# A nanobody against an archaeal ArsR family regulator

The starting design is a nanobody (VHH) that sits with all three CDR loops against a largely helical surface of its target, an ArsR family transcriptional regulator from Euryarchaeota. All structures and binding changes here are computed, not measured.

Target sequence: MVEQQPDDLDLDAVFKALGHPIRREIIEQLADGPKSVSELADPHDVSLAAVSKHLRVLEDAGLLDIEEDGRVRRCHLDAAPLSDAFGWLTRYRVLWEDRFDALADHLENEDR

Starting design: QVQLVESGGGMVQPGGSLRLSCAASGFTDDIVAMDWVRRAPGKGPEWVSTIIELIGSTSYADSVKGRFTISRDNAKNTLYLQMNSLKPEDTALYYCATMYFEDDILLLHWGQGTQVTVSS

Predicted complex (target, then binder):
């Protein structure tokens, strides 16, 4: 667990990071454990340079810790910003209340 | 594209258990999160539980922590909610919801709901 979350969690950076299918797949791979940059690149049929750009987007969102182990860079998932972003969505009931309020009004009117 | 069909609701006595299912179909989709939301009679919607599919992380509303467990069977693309130690205040229509990407656009889809009734 991180020691302290900034007051201004960068939700834009987190959701930007999630907006590309390769980055979502990288997150899934890293949920299984740390992996090298080459291990992350293998299944995606793109250059190592392209994967490195994706990794920088993940790192900028706080989702990635890169450890240098000699000549190898090992990537570790930091899931805390993901949990915070989705927790934010679920706590802001606006996304849920508008849909359910409209549905409830519709159902009450049809039950006559 | 995505269809969500809830099942497993019913009537149960206080202290009983139920297991809700949400079958997701039509998915070559990148599902990022799945949720359970409930609506009790005469009340607004209440978030119950979330699983973040990408990492398997789960979260629960305080009112259900320790009693409910969200899980997913990836082979069947089915979301579950195991509900133990049920109370009359758990009586509600339970909805499954999915957050998923289609062409880098985040979309939300809802099921029709399954009724859970806990009679004292």

Numbering is sequential along each chain, without an antibody scheme. In CDR1, Asp30 forms a salt bridge with target Arg24, while Val32 and Ala33 rest on target Phe86. In CDR2, Ile52, Leu54 and Ile55 cover a patch including target Ile27, Ala31 and Leu82. In CDR3, Met99 meets target Phe86 and Leu89, while Phe101 and Asp104 lie against target Gly19. Framework Trp47 touches target Thr90.

Each design is compared with its parent, the best design so far.

## CDR1 and CDR2 on the target's helices

Problem: Can the I52W, I55F design out-bind the parent in the model?

Solution: No, it falls short. In the parent, Ile52 contacts target Leu82, Ser83 and Phe86, and Ile55 contacts target Ala31, Leu77 and Leu82. The new design cannot be placed reliably. Aromatic rings may be too bulky here, though neither substitution can be blamed alone.

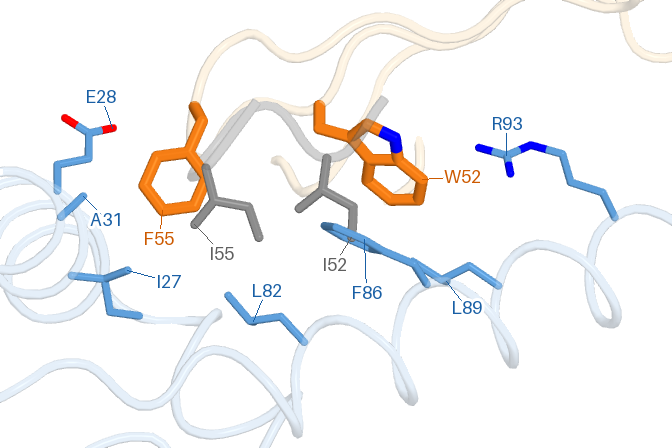
I52W and I55F near target Ile27, Ala31, Leu82 and Phe86, with old side chains gray, new ones orange and target residues blue. Throughout, dashed lines are the polar contacts of just the one model drawn; the text counts only contacts that most of the models share.

Problem: With D30E, is the binder predicted to become less sticky toward the target?

Solution: No, it is about equally sticky, and the parent stays. Glu30 keeps the salt bridge to target Arg24 but brings its negative charge near target Glu28, which may cancel any benefit of longer reach.

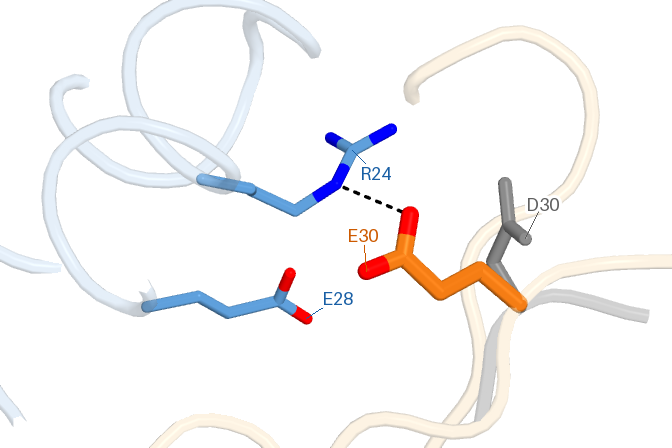
D30E beside target Arg24 and Glu28, with the old binder laid onto the new pose.

Problem: Would A33L strengthen the binder's modelled grip?

Solution: No, it weakens the grip. Ala33 lies against target Phe86, and with leucine no dependable pose emerges. There is probably little room beyond a methyl group.

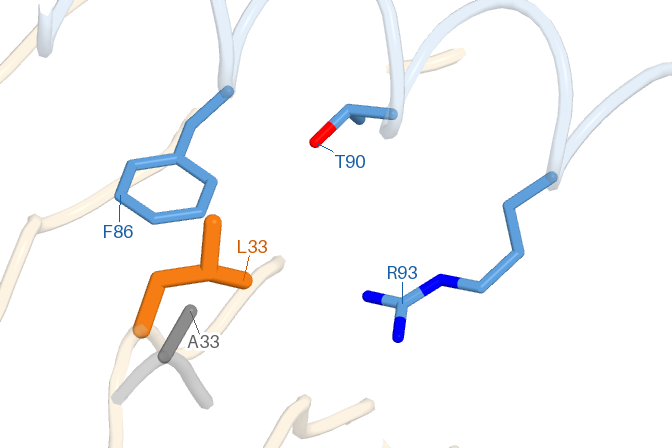
A33L with target Phe86, Thr90 and Arg93.

## From target Gly19 across to Thr90

Problem: Is the D104E design expected to out-bind the parent?

Solution: Yes, and it becomes the parent. Both Asp104 and Glu104 touch target Gly19, so the contacts do not explain the gain. The extra methylene may place the charge better near target His20 and Arg24.

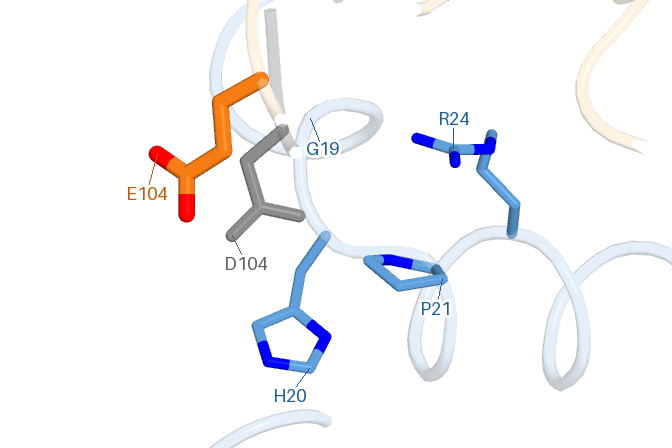
D104E with target Gly19, His20, Pro21 and Arg24.

Problem: With T50R and I55T, does the binder's predicted stickiness drop?

Solution: Yes, by a wide margin. In the parent, Thr50 only grazes target Thr90, and Ile55 sits against target Ala31 and Leu82. The new design has no trustworthy pose. Arginine could crowd the interface and threonine could weaken a hydrophobic contact, but their effects cannot be separated.

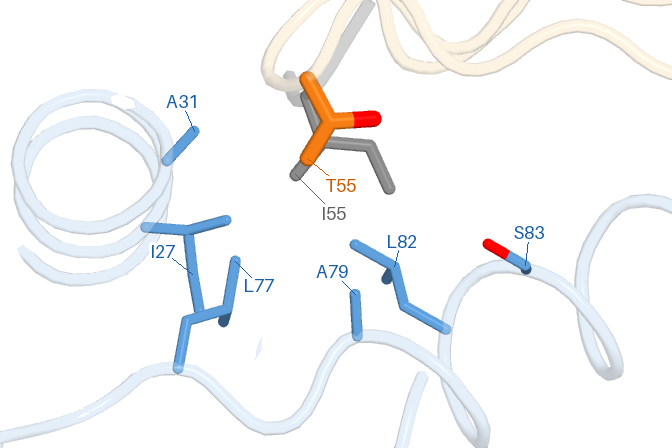
I55T laid onto the parent's pose, near target Ala31, Leu77 and Leu82.

Problem: Would D35S tighten the computed hold on the target?

Solution: No, it stays roughly where it was, and Asp35 is kept. A hydrogen bond to target Thr90 gives way to a glancing touch, and binder Leu108 loses contact with target Arg93. Neither interaction appears essential.

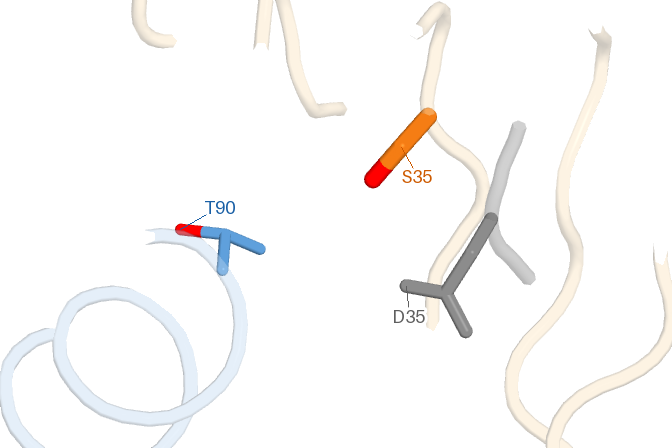
D35S beside target Thr90.

Problem: Can the D30E, E104S design beat the parent's predicted binding?

Solution: No, it falls short. Position 30 loses its salt bridge to target Arg24 and approaches the like charge of target Glu28. Ser104 hydrogen-bonds to the backbone of target Gly19, where Glu104 packs in the parent, but carries no charge. The earlier tie for D30E points toward E104S, although that design retains the salt bridge, so either could contribute.

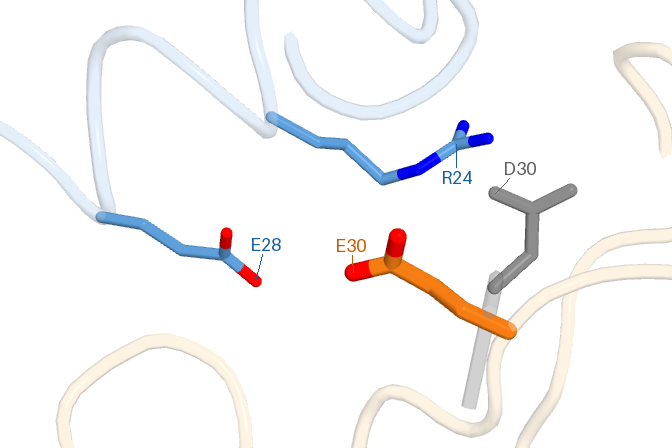
D30E with target Arg24 and Glu28.

## CDR1 beside target Phe86

Problem: Does V32P make the binder less sticky in the model?

Solution: Yes, it does. Val32 rests on target Phe86, which Pro32 merely brushes. The salt bridge with target Arg24 passes from binder Asp30 to Asp29, leaving Asp30 near target Glu28, while binder Ile55 gains contact with target Ala79. Proline's constrained backbone probably reshapes the loop.

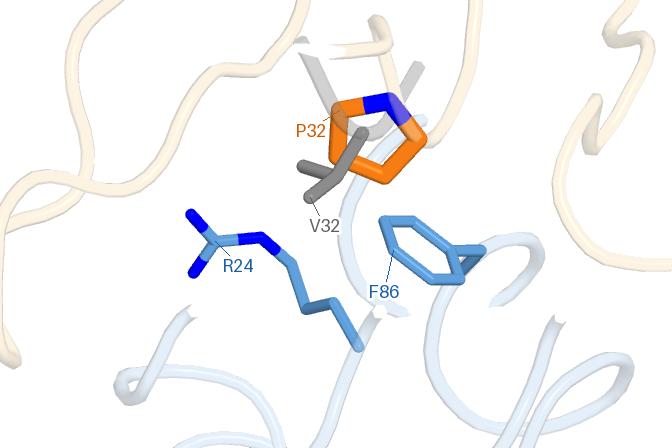
V32P with target Arg24 and Phe86.

Problem: Would V32L strengthen the predicted grip?

Solution: No, it loosens it. Leu32 keeps valine's contact with target Phe86 and also reaches target Arg24, but the binder shifts. The added contact seems to come at the expense of overall fit.

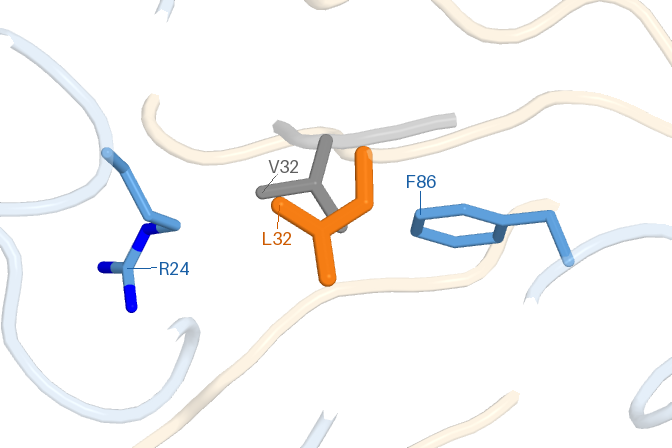
V32L with target Arg24 and Phe86.

## CDR3 and its neighbouring loops

Problem: Can the E104L design out-bind the parent in the model?

Solution: No, it falls far short. Leu104 touches target Gly19 just as Glu104 does, so that contact cannot explain the loss. This site likely prefers a polar, ideally acidic, side chain.

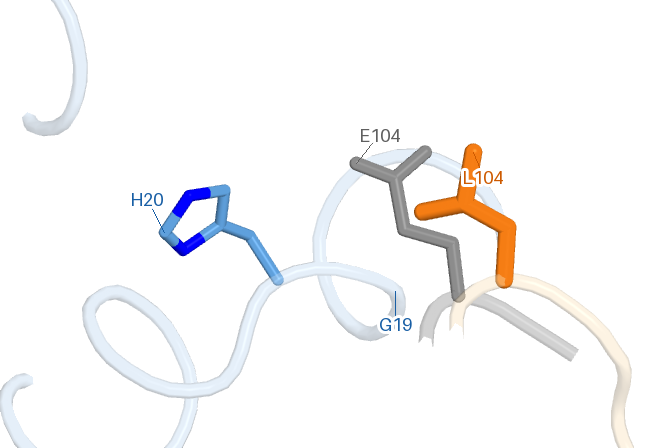
E104L with target Gly19 and His20.

Problem: With I52F, is the binder expected to become less sticky?

Solution: Yes, much less sticky. Phe52 retains target Ser83 and Phe86 but loses Leu82. The binder moves, breaking the hydrogen bond from Asp35 to target Thr90 and separating Glu104 from target Gly19. A rigid ring apparently cannot fit here without disturbing distant contacts.

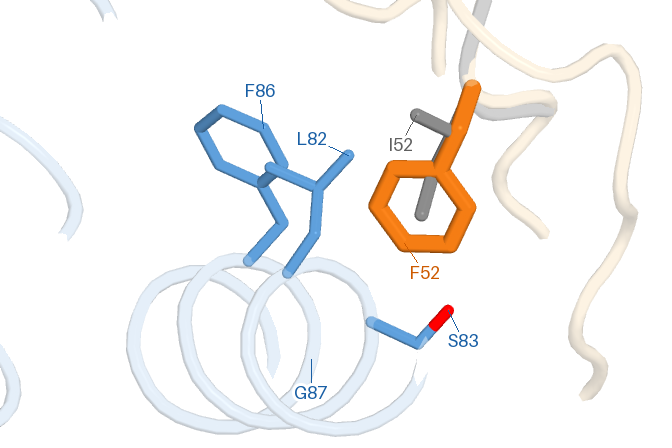
I52F with target Leu82, Ser83, Phe86 and Gly87.

Problem: Would I52V with E104L firm up the modelled grip?

Solution: No, they weaken it greatly. In the parent, Ile52 meets target Leu82, Ser83 and Phe86, and Glu104 meets target Gly19. The new pose is too uncertain to interpret. Since E104L alone causes a large loss, this says little about valine at position 52.

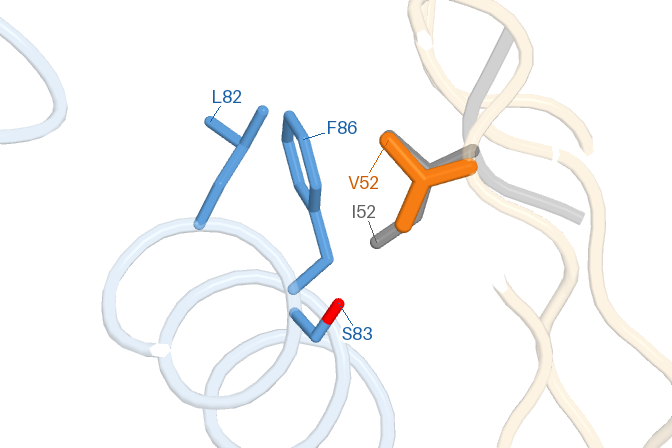
I52V with target Leu82, Ser83 and Phe86.

Problem: Is the F101E design predicted to out-bind the parent?

Solution: No, it trails far behind. Phe101 lies against target Leu18, Gly19 and Arg24, whereas the glutamate design finds no reliable placement. Even with an arginine nearby, this site probably needs a nonpolar side chain.

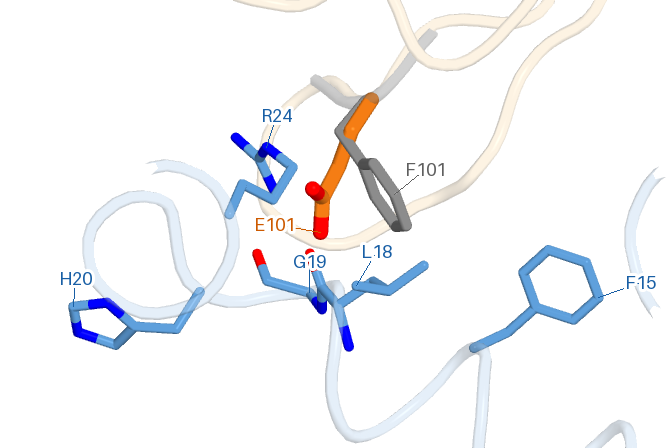
F101E laid onto the parent's pose, near target Phe15, Leu18, Gly19 and Arg24.

Problem: Do D35L and L106V reduce the binder's computed stickiness?

Solution: Yes, they do. Leu35 only skims target Thr90, without aspartate's hydrogen bond, and Val106 loses the contact Leu106 makes with target Phe15. Binder Glu104 and Leu108 also leave target Gly19 and Arg93, respectively. D35S loses the same hydrogen bond and ties, so leucine's bulk or valine's shorter reach are likelier causes, though neither is isolated.

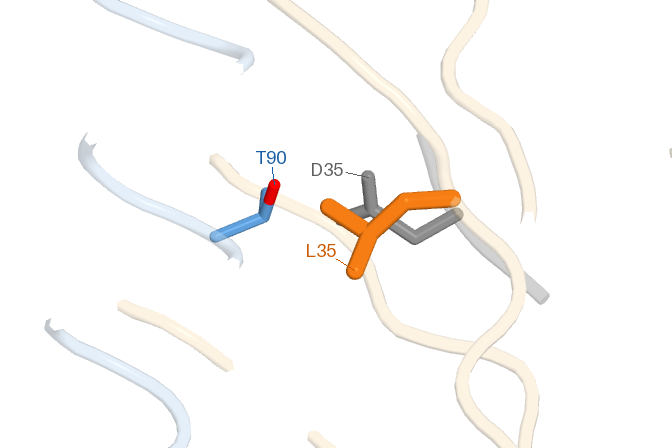
D35L beside target Thr90.

Problem: Would E53V with L107F strengthen the predicted grip?

Solution: Yes, and this design becomes the parent. Neither position makes a lasting target contact before or after, so the contacts offer no explanation. Altered loop shape or one fewer negative charge facing an acidic target might help, but the credit belongs to the pair.

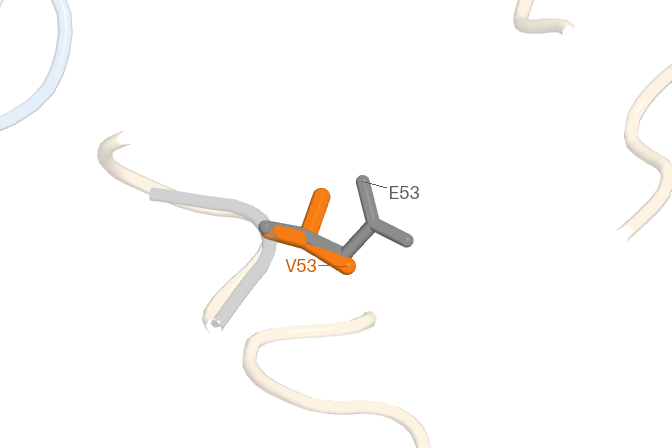
E53V, with no target residue close enough to be drawn.

Problem: Can the F101M design out-bind the parent in the model?

Solution: Yes, it can, and it is carried forward. Phe101 touches target Leu18, Gly19 and Arg24, while Met101 settles against target Phe15 and Leu18. Binder Glu104 moves from target Gly19 to Lys16, binder Leu108 gains target Trp96, and binder Leu54 loses target Leu18. Flexible, nonpolar methionine may follow this surface better than a ring, without the cost of burying glutamate's charge.

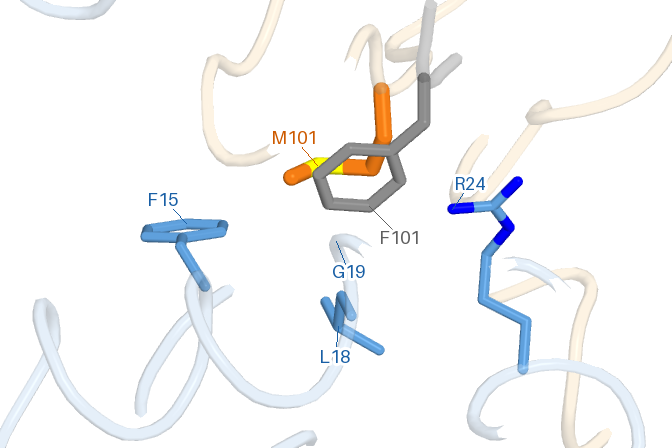
F101M with target Phe15, Leu18, Gly19 and Arg24.

## The whole interface

The best design carries E53V, F101M, D104E and L107F. It has a confidently modelled interface and is predicted to bind far better than the start.

Final design: QVQLVESGGGMVQPGGSLRLSCAASGFTDDIVAMDWVRRAPGKGPEWVSTIIVLIGSTSYADSVKGRFTISRDNAKNTLYLQMNSLKPEDTALYYCATMYMEDEILFLHWGQGTQVTVSS

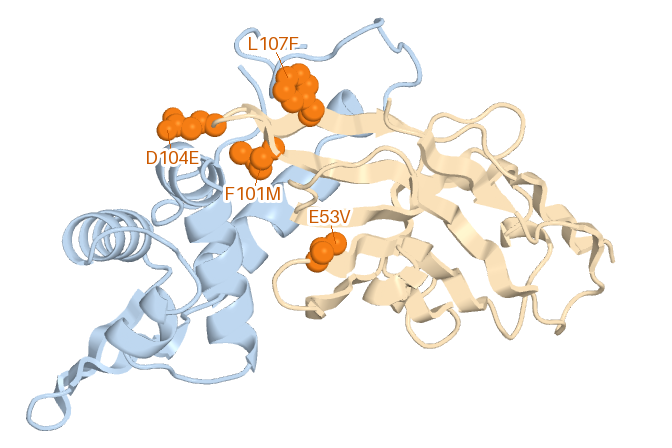
The final complex, with the target pale blue, the binder pale orange and side chains that differ from the start as orange spheres.

The predictions favor a broad hydrophobic face. Binder Val32, Ala33, Ile52 and Met99 surround target Phe86, while binder Leu54 and Ile55 cover the patch around target Ile27, Ala31 and Leu82. Binder Met101 and Leu106 share target Phe15. Target Trp96 meets binder Asp35, Met99, Leu108 and framework Val37, Pro45, Trp47 and Trp110, although those framework positions are untested.

In CDR3, the predictions favor a flexible nonpolar side chain at 101 and a long acidic one at 104. They also favor Val53 and Phe107 together, despite their lack of steady target contacts, and tolerate Glu30 or Ser35 as single substitutions. They weigh against proline at 32, negative charge at 101 and leucine at 104. Around target Phe86, they favor keeping the compact Val32, Ala33 and Ile52 and avoiding extra bulk.